# Designing a nanobody for the helix and strand of a KTSC domain

A flat patch with both greasy and polar features is a hard thing to grip. This site offers tyrosine rings, a histidine and a leucine along a helix, with a short strand and a loop beside them. A binder must cover the greasy parts without burying polar groups that are left unpaired, and it must line up its backbone with the strand.

The target is a KTSC domain-containing protein from Photobacterium, and the binder is a nanobody, whose CDR loops do most of the touching. Every structure and every outcome below is computed by a model, and none has been tested at the bench.

Target sequence: MIDWVIVSSDLIKKIGHDVTNDCLYIDFSQRDEYEVYANVSLYAFYHFSLATSIDEYYQQVIRSSYSLKH

Starting nanobody: QVQLAETGGGLVQPGGARTLSCAASESISSFLLLGWYRQAPGKPRELVAEIFIPGTTNYGDSLKGRFTISRDNAANTVNLQMNNLAPEDTALYYCNARGIRGGIPYDYWGQGTQVTVSS

The predicted pose of the binder on its target:
Amino acid sequence: MIDWVIVSSDLIKKIGHDVTNDCLYIDFSQRDEYEVYANVSLYAFYHFSLATSIDEYYQQVIRSSYSLKH
Amino acid sequence: QVQLAETGGGLVQPGGARTLSCAASESISSFLLLGWYRQAPGKPRELVAEIFIPGTTNYGDSLKGRFTISRDNAANTVNLQMNNLAPEDTALYYCNARGIRGGIPYDYWGQGTQVTVSS
């Protein structure tokens, strides 16, 4: 089950966490397919959800620190 | 609606110490992120300290070691201990509480408490 959080961002519509597999889902405003990142803990997900800038956190932390599963 | 009330501000001599306290109208354990920010006149609001569940703390640049954030779940307060205060620490200090409810992020701010450091 994916827990979704609606975020304030021009790039990203919402982000989701699958606690069973520790996967982060990113639903973009202008794209139909999700990005899925592996090994993202619930703690990391909350950190992302509450970031001052969702776009900067995605670019500077998510893309550089986690592996795109697909 | 969550209400946050800051106390402990006032006039402090340089080198002095002060503890700020933030009381919340609901349990502070229901929030994911609790913090203190400050704003001097004509400057942007800046992070002083934050505590993120389960207990990770972050501080603004050069404030670590002088300032300490902590939670008191029994008193339902978030506290900021400030030591070795200097005139540049003069600001309006705000309590902030953030979390996620029903998939919607929220944040709440107090009205602020003034700390003035004079020589």
């Amino acid at each position: 089950m994916i827990d979704w959080v609606i975020v304030s961002s021009d790039l990203i519509k919402k982000i989701g966490h699958d606690v069973t597999n520790d996967c982060l889902y990113i639903d973009f405003s202008q794209r139909d397919e999700y990005e899925v990142y592996a090994n993202v803990s619930l703690y990391a997900f909350y950190h992302f959800s509450l970031a001052t800038s969702i776009d900067e956190y995605y670019q500077q932390v998510i893309r550089s620190s986690y592996s795109l599963k697909h | 609606q969550v209400q946050l009330a800051e106390t402990g501000g006032g006039l402090v001599q340089p080198g002095g110490a002060r503890t700020l306290s933030c009381a919340a109208s609901e349990s502070i354990s229901s929030f994911l992120l609790l913090g203190w920010y400050r704003q001097a006149p004509g400057k942007p609001r800046e992070l002083v300290a934050e505590i993120f569940i389960p207990g990770t703390t972050n501080y603004g640049d050069s404030l670590k070691g002088r300032f300490t954030i902590s939670r008191d779940n029994a008193a339902n307060t978030v506290n900021l201990q400030m030591n070795n205060l200097a005139p540049e620490d003069t600001a309006l200090y705000y309590c902030n509480a953030r979390g996620i409810r029903g998939g919607i992020p929220y944040d709440y701010w107090g009205q602020g408490t003034q700390v003035t450091v004079s020589s």

Residues are numbered sequentially along each chain shown, so antibody numbering schemes don't apply. In the starting model, the binder's Leu32 (CDR1) lies on target Tyr46. Phe52 and Pro54 (CDR2) cover the helix around target Tyr43, and CDR3 runs from target Leu50 to the strand at Val5 and Ile6.

## CDR2 on the helix, CDR3 on the strand

Does F52S + G103V make the nanobody bind the target better? No, predicted binding is far worse, and the start remains the running best. Phe52 lay on target Tyr43, Tyr46 and His47, while Gly103 paired backbone to backbone with target Ile6. The model can't place either replacement with confidence. Serine is small and polar, a poor stand-in for a greasy ring, but the step can't divide the blame between the two changes.

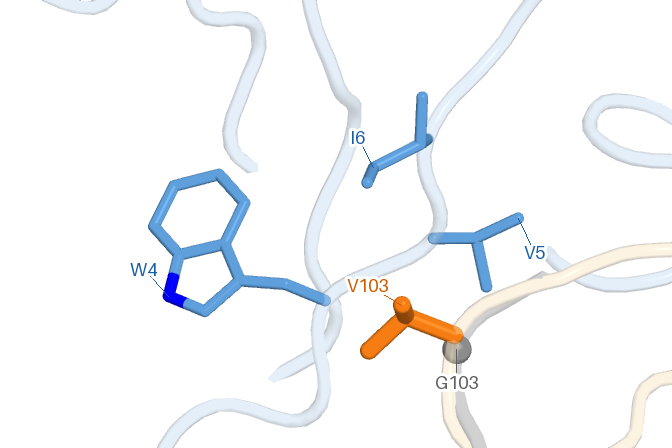
G103V beside target Trp4, Val5 and Ile6, with the old side chain gray, the new one orange and the target blue. Only one of the repeated predictions is pictured each time, with dashes for its possible hydrogen bonds; the text goes by what most predictions agree on, which may be fewer bonds.

Is binding gained or reduced with F52L alone? Neither; it is predicted to stay about the same, so Phe52 stays. Leu52 keeps its place against target His47 but loses Tyr43 and Tyr46. Leucine is still greasy, which may offset its smaller surface.

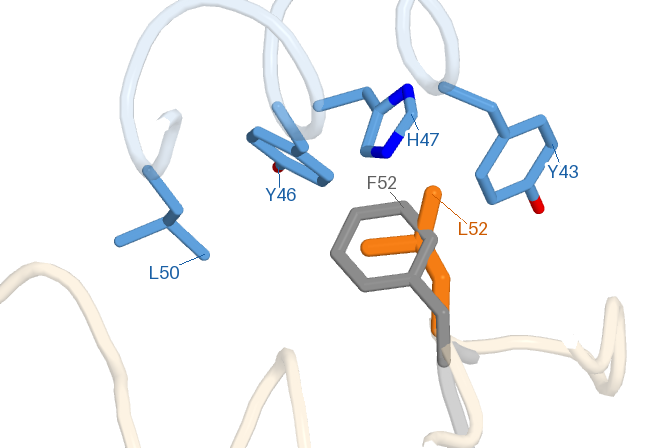
F52L near target Tyr43, Tyr46, His47 and Leu50.

Would you keep L32Q in CDR1 or drop it? Drop it; predicted binding suffers. Gln32 still rests on target Tyr46, as Leu32 did, so the contact alone doesn't explain the loss. A likely cause is the cost of pressing a polar amide against a largely greasy surface.

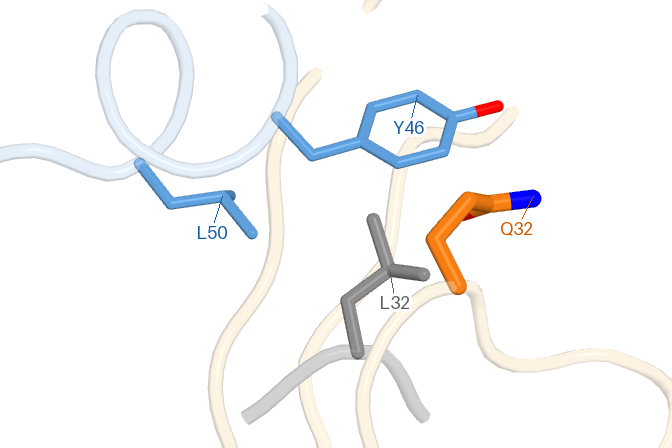
L32Q near target Tyr46 and Leu50.

Does P54N + G99T, one change in CDR2 and one in CDR3, improve binding? Yes, it is predicted to go up, and both changes carry forward in the new running best. Asn54 stays on target Tyr43 just as Pro54 did, and residue 99 makes only slight contact with target Leu50 before and after. What is new is nearby: the binder's Ile100 now also reaches Leu50. The contacts don't show which change deserves the credit.

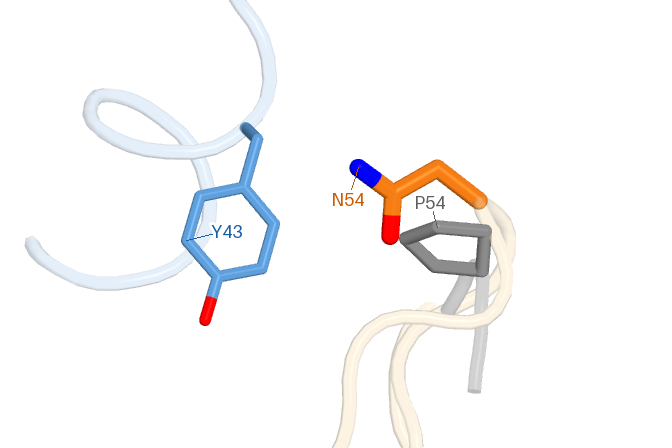
P54N beside target Tyr43.

## CDR1 over the tyrosine, and the loop edges

With Asn54 and Thr99 in place, is binding gained or reduced with L32Q? Reduced, and by a large margin in the prediction; Leu32 stays. This time Gln32 loses its dependable place on target Tyr46 altogether. The polarity that seemed costly before may matter even more in this background.

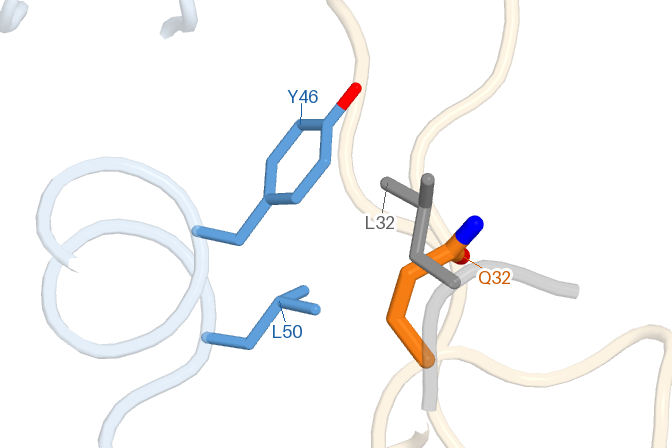
L32Q in the updated nanobody, near target Tyr46 and Leu50.

Would you keep P105G, near the end of CDR3, or drop it? Drop it; predicted binding falls steeply. Pro105 lies against target Val5, and Gly105 has no settled position there. Glycine has no side chain to offer a greasy neighbor, which probably explains at least part of the loss.

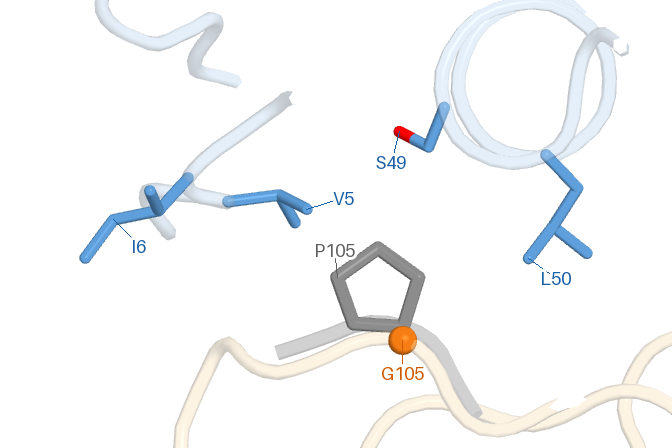
P105G laid onto the earlier design's pose, near target Val5, Ile6, Ser49 and Leu50.

Does N58Q, at the outer end of CDR2, make the nanobody bind better? No, binding is predicted to stay about the same, and Asn58 is kept. Asn58 has no lasting contact with the target, and Gln58 only grazes target His47. Both are polar amides, so little changes chemically.

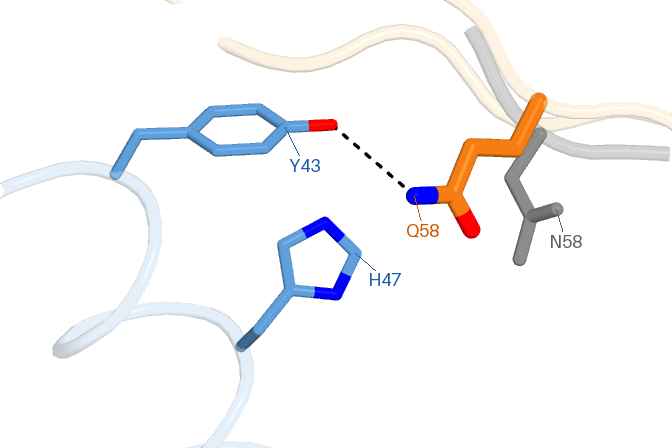
N58Q near target Tyr43 and His47.

Is binding gained or reduced with L32Q + G102R? Reduced, again by a large predicted margin, so neither change is carried forward. Gln32 rests on target Tyr46 here, and residue 102 in CDR3 has no steady partner as either glycine or arginine. These contacts don't explain the drop. L32Q alone already did badly in this same background, so any effect of Arg102 stays hidden.

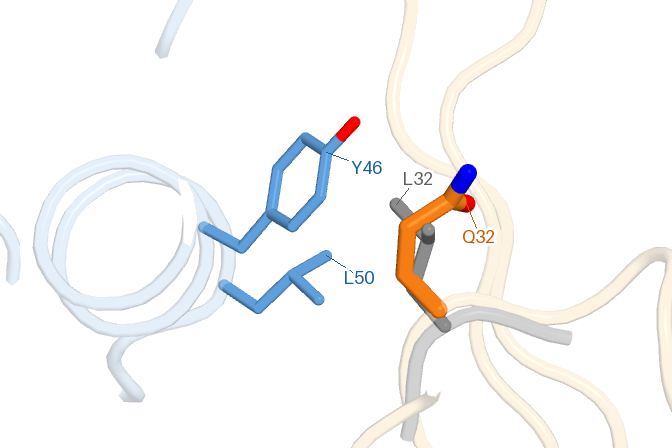
L32Q, from the paired change with G102R, near target Tyr46 and Leu50.

## The backbone pairing and its neighbors

Would you keep G103L or drop it? Drop it; predicted binding is far worse. Gly103 pairs its backbone with that of target Ile6, and with leucine there the model loses confidence in the arrangement. With no other change involved, the likely problem is the added bulk of a side chain where the two backbones meet.

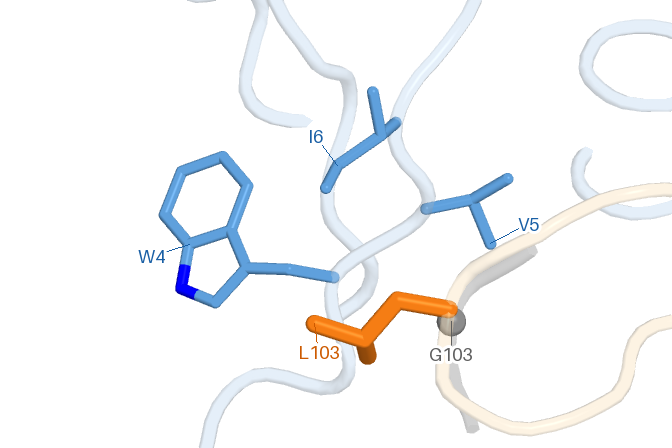
G103L beside target Trp4, Val5 and Ile6.

Does L32W + F52Y, which puts larger side chains in CDR1 and CDR2, strengthen binding? No, the prediction is far worse, and the running best stands. Leu32 sat on target Tyr46, and Phe52 on Tyr43 and His47; neither Trp32 nor Tyr52 finds a reliable position. The extra size may not fit, though the pair can't show which change does the harm.

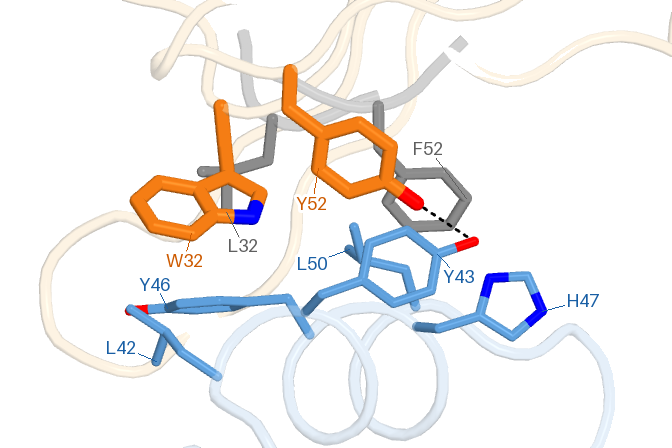
L32W and F52Y near target Leu42, Tyr43, Tyr46, His47 and Leu50.

Is binding gained or reduced with G103Y + P105M? Reduced, strongly, in the prediction; Gly103 and Pro105 remain. The pairing with target Ile6 and the packing on target Val5 both lose their confident placement. Tyr103 again adds bulk at the backbone pairing, but Met105 could share the blame.

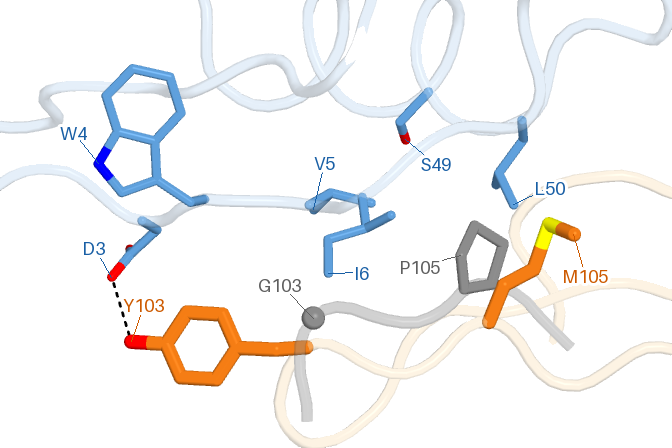
G103Y and P105M near target Asp3, Trp4, Val5, Ile6, Ser49 and Leu50.

## From CDR1 across to CDR3

Would you keep L32D or drop it? Drop it; binding is predicted to suffer badly. Leu32 covers target Tyr46, whereas Asp32 has no trustworthy position. Aspartate normally carries a negative charge, which is costly to bury against a greasy surface.

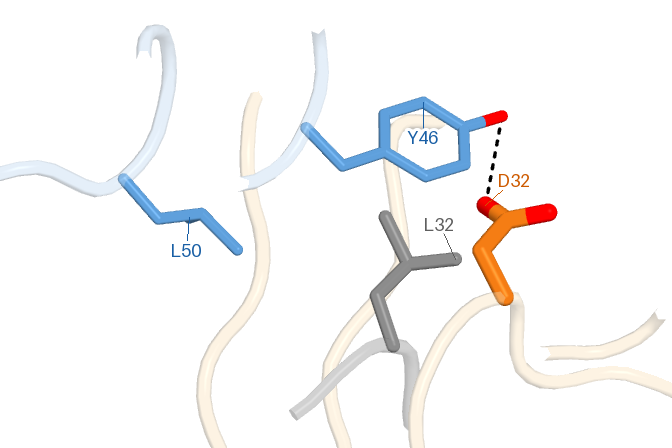
L32D near target Tyr46 and Leu50.

Does R98T, at the start of CDR3, make the nanobody bind better? No, predicted binding is far worse, so Arg98 stays. Its side chain hydrogen-bonds to the backbone of target Leu50 and also lies along that residue. Thr98 isn't confidently placed to do either, probably because it is much shorter.

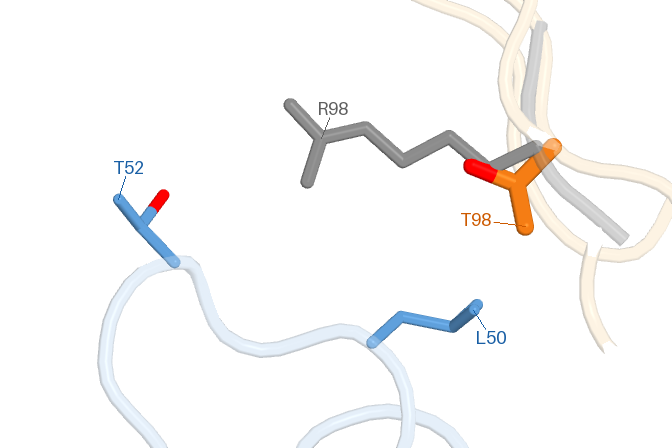
R98T laid onto the earlier design's pose, near target Leu50 and Thr52.

Is binding gained or reduced with P105V? Gained, in the prediction, and Val105 joins Asn54 and Thr99 in the new running best. Residue 105 moves from target Val5 to target Leu50. There is a price, since Phe52 lets go of target Tyr43 and Arg98 no longer lies along Leu50. Valine's greasy side chain suits leucine, which may outweigh those losses.

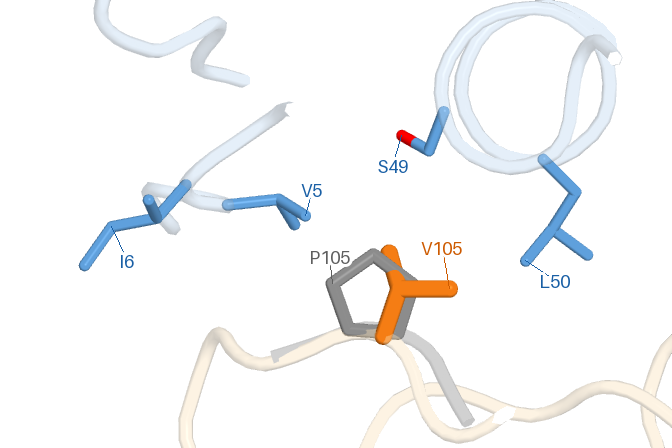
P105V near target Val5, Ile6, Ser49 and Leu50.

## CDR2 and CDR3 around the helix

Would you keep N54L + I100V or drop it? Drop it; predicted binding falls sharply. Leu54 still covers target Tyr43, as Asn54 did. Val100 holds on to target Val5 but loses Leu50, perhaps because valine is shorter than isoleucine. That lost contact may contribute, but the pair leaves the cause open.

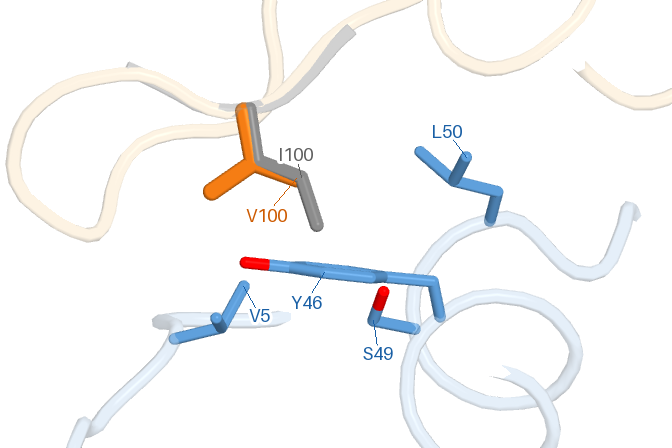
I100V near target Val5, Tyr46, Ser49 and Leu50.

Does F52L, now tried alongside Val105, improve binding? Yes, it is predicted to go up, and Leu52 is carried forward. Residue 52 shifts from target His47 to Tyr43. Elsewhere, the binder's Tyr37 gains a hydrogen bond to target Thr52, Glu50 gains one to His47, and Arg98 lies along Leu50 again. Leucine's smaller size may let the surrounding residues settle into these contacts.

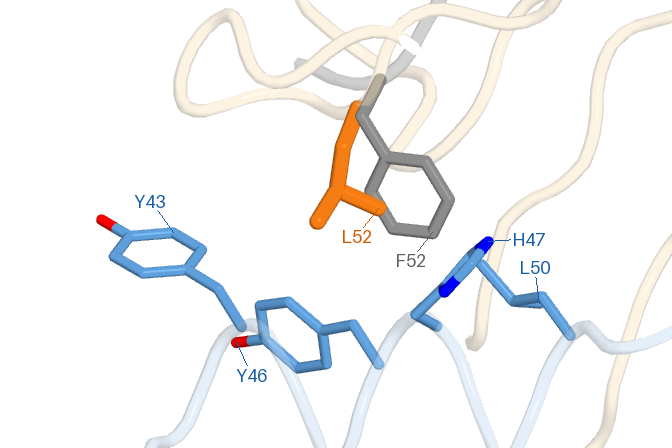
F52L in the updated nanobody, near target Tyr43, Tyr46, His47 and Leu50.

Is binding gained or reduced with L32V + E50Y? Reduced, by a large predicted margin, so Leu32 and Glu50 stay. Leu32 lies on target Tyr46 and Leu50, while Glu50 hydrogen-bonds to target His47; neither replacement is placed with confidence. Tyrosine lacks glutamate's acidic group, a natural partner for histidine, but Val32 may also be at fault.

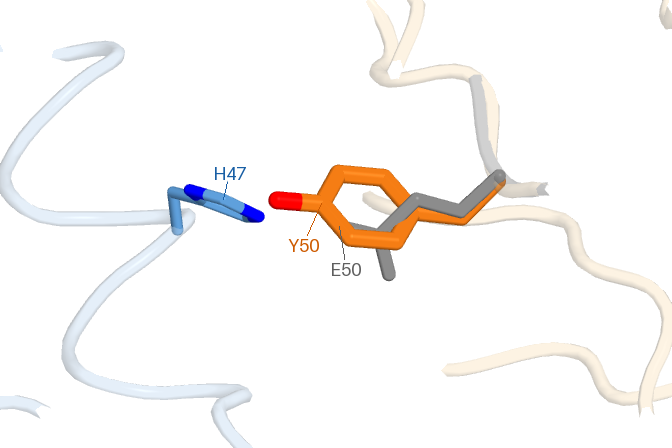
E50Y laid onto the earlier design's pose, near target His47.

## The finished interface

The overall best is the design carrying P54N, G99T, P105V and F52L. It is predicted to bind far better than the start, and its interface is modelled with confidence.

Final nanobody: QVQLAETGGGLVQPGGARTLSCAASESISSFLLLGWYRQAPGKPRELVAEILINGTTNYGDSLKGRFTISRDNAANTVNLQMNNLAPEDTALYYCNARTIRGGIVYDYWGQGTQVTVSS

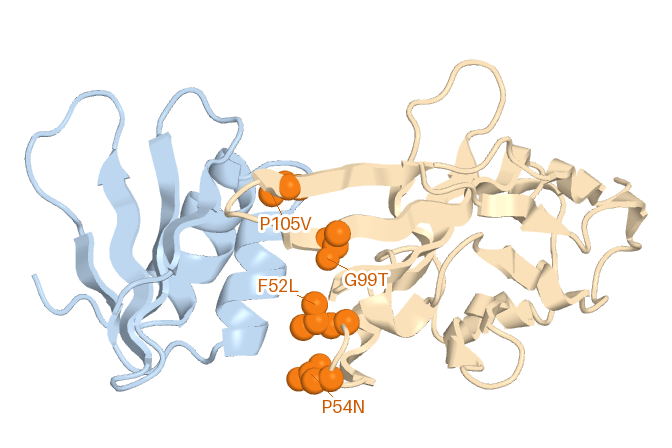
The whole final complex, with the target pale blue, the nanobody pale orange and the changed side chains as orange spheres.

## What this target wants from a binder

The predictions favor a greasy, mid-sized side chain at position 32, over target Tyr46 and Leu50. Leucine serves there, while glutamine and aspartate each fail alone. Tryptophan and valine fail only in company, so the case against them is weaker. Position 52 also favors leucine, but its benefit depends on the background: the same change is neutral in the start and helpful later.

In CDR3, position 103 is best left as glycine, so that its backbone can pair with target Ile6. Leucine fails there alone, and valine and tyrosine fail in pairs. Arg98 is worth keeping for its long side chain, which reaches the backbone of target Leu50. Position 105 favors valine over proline, and glycine does badly. Ile100 touches both Val5 and Leu50, though its one replacement was tested only in a pair.

Around the edge, Asn54 sits well on target Tyr43 and Glu50 pairs with His47, but no step isolates either residue. The things to avoid are polar or charged groups over Tyr46, bulk at the strand pairing, and a short side chain in place of Arg98. It also pays to retry a neutral change once its neighbors have changed.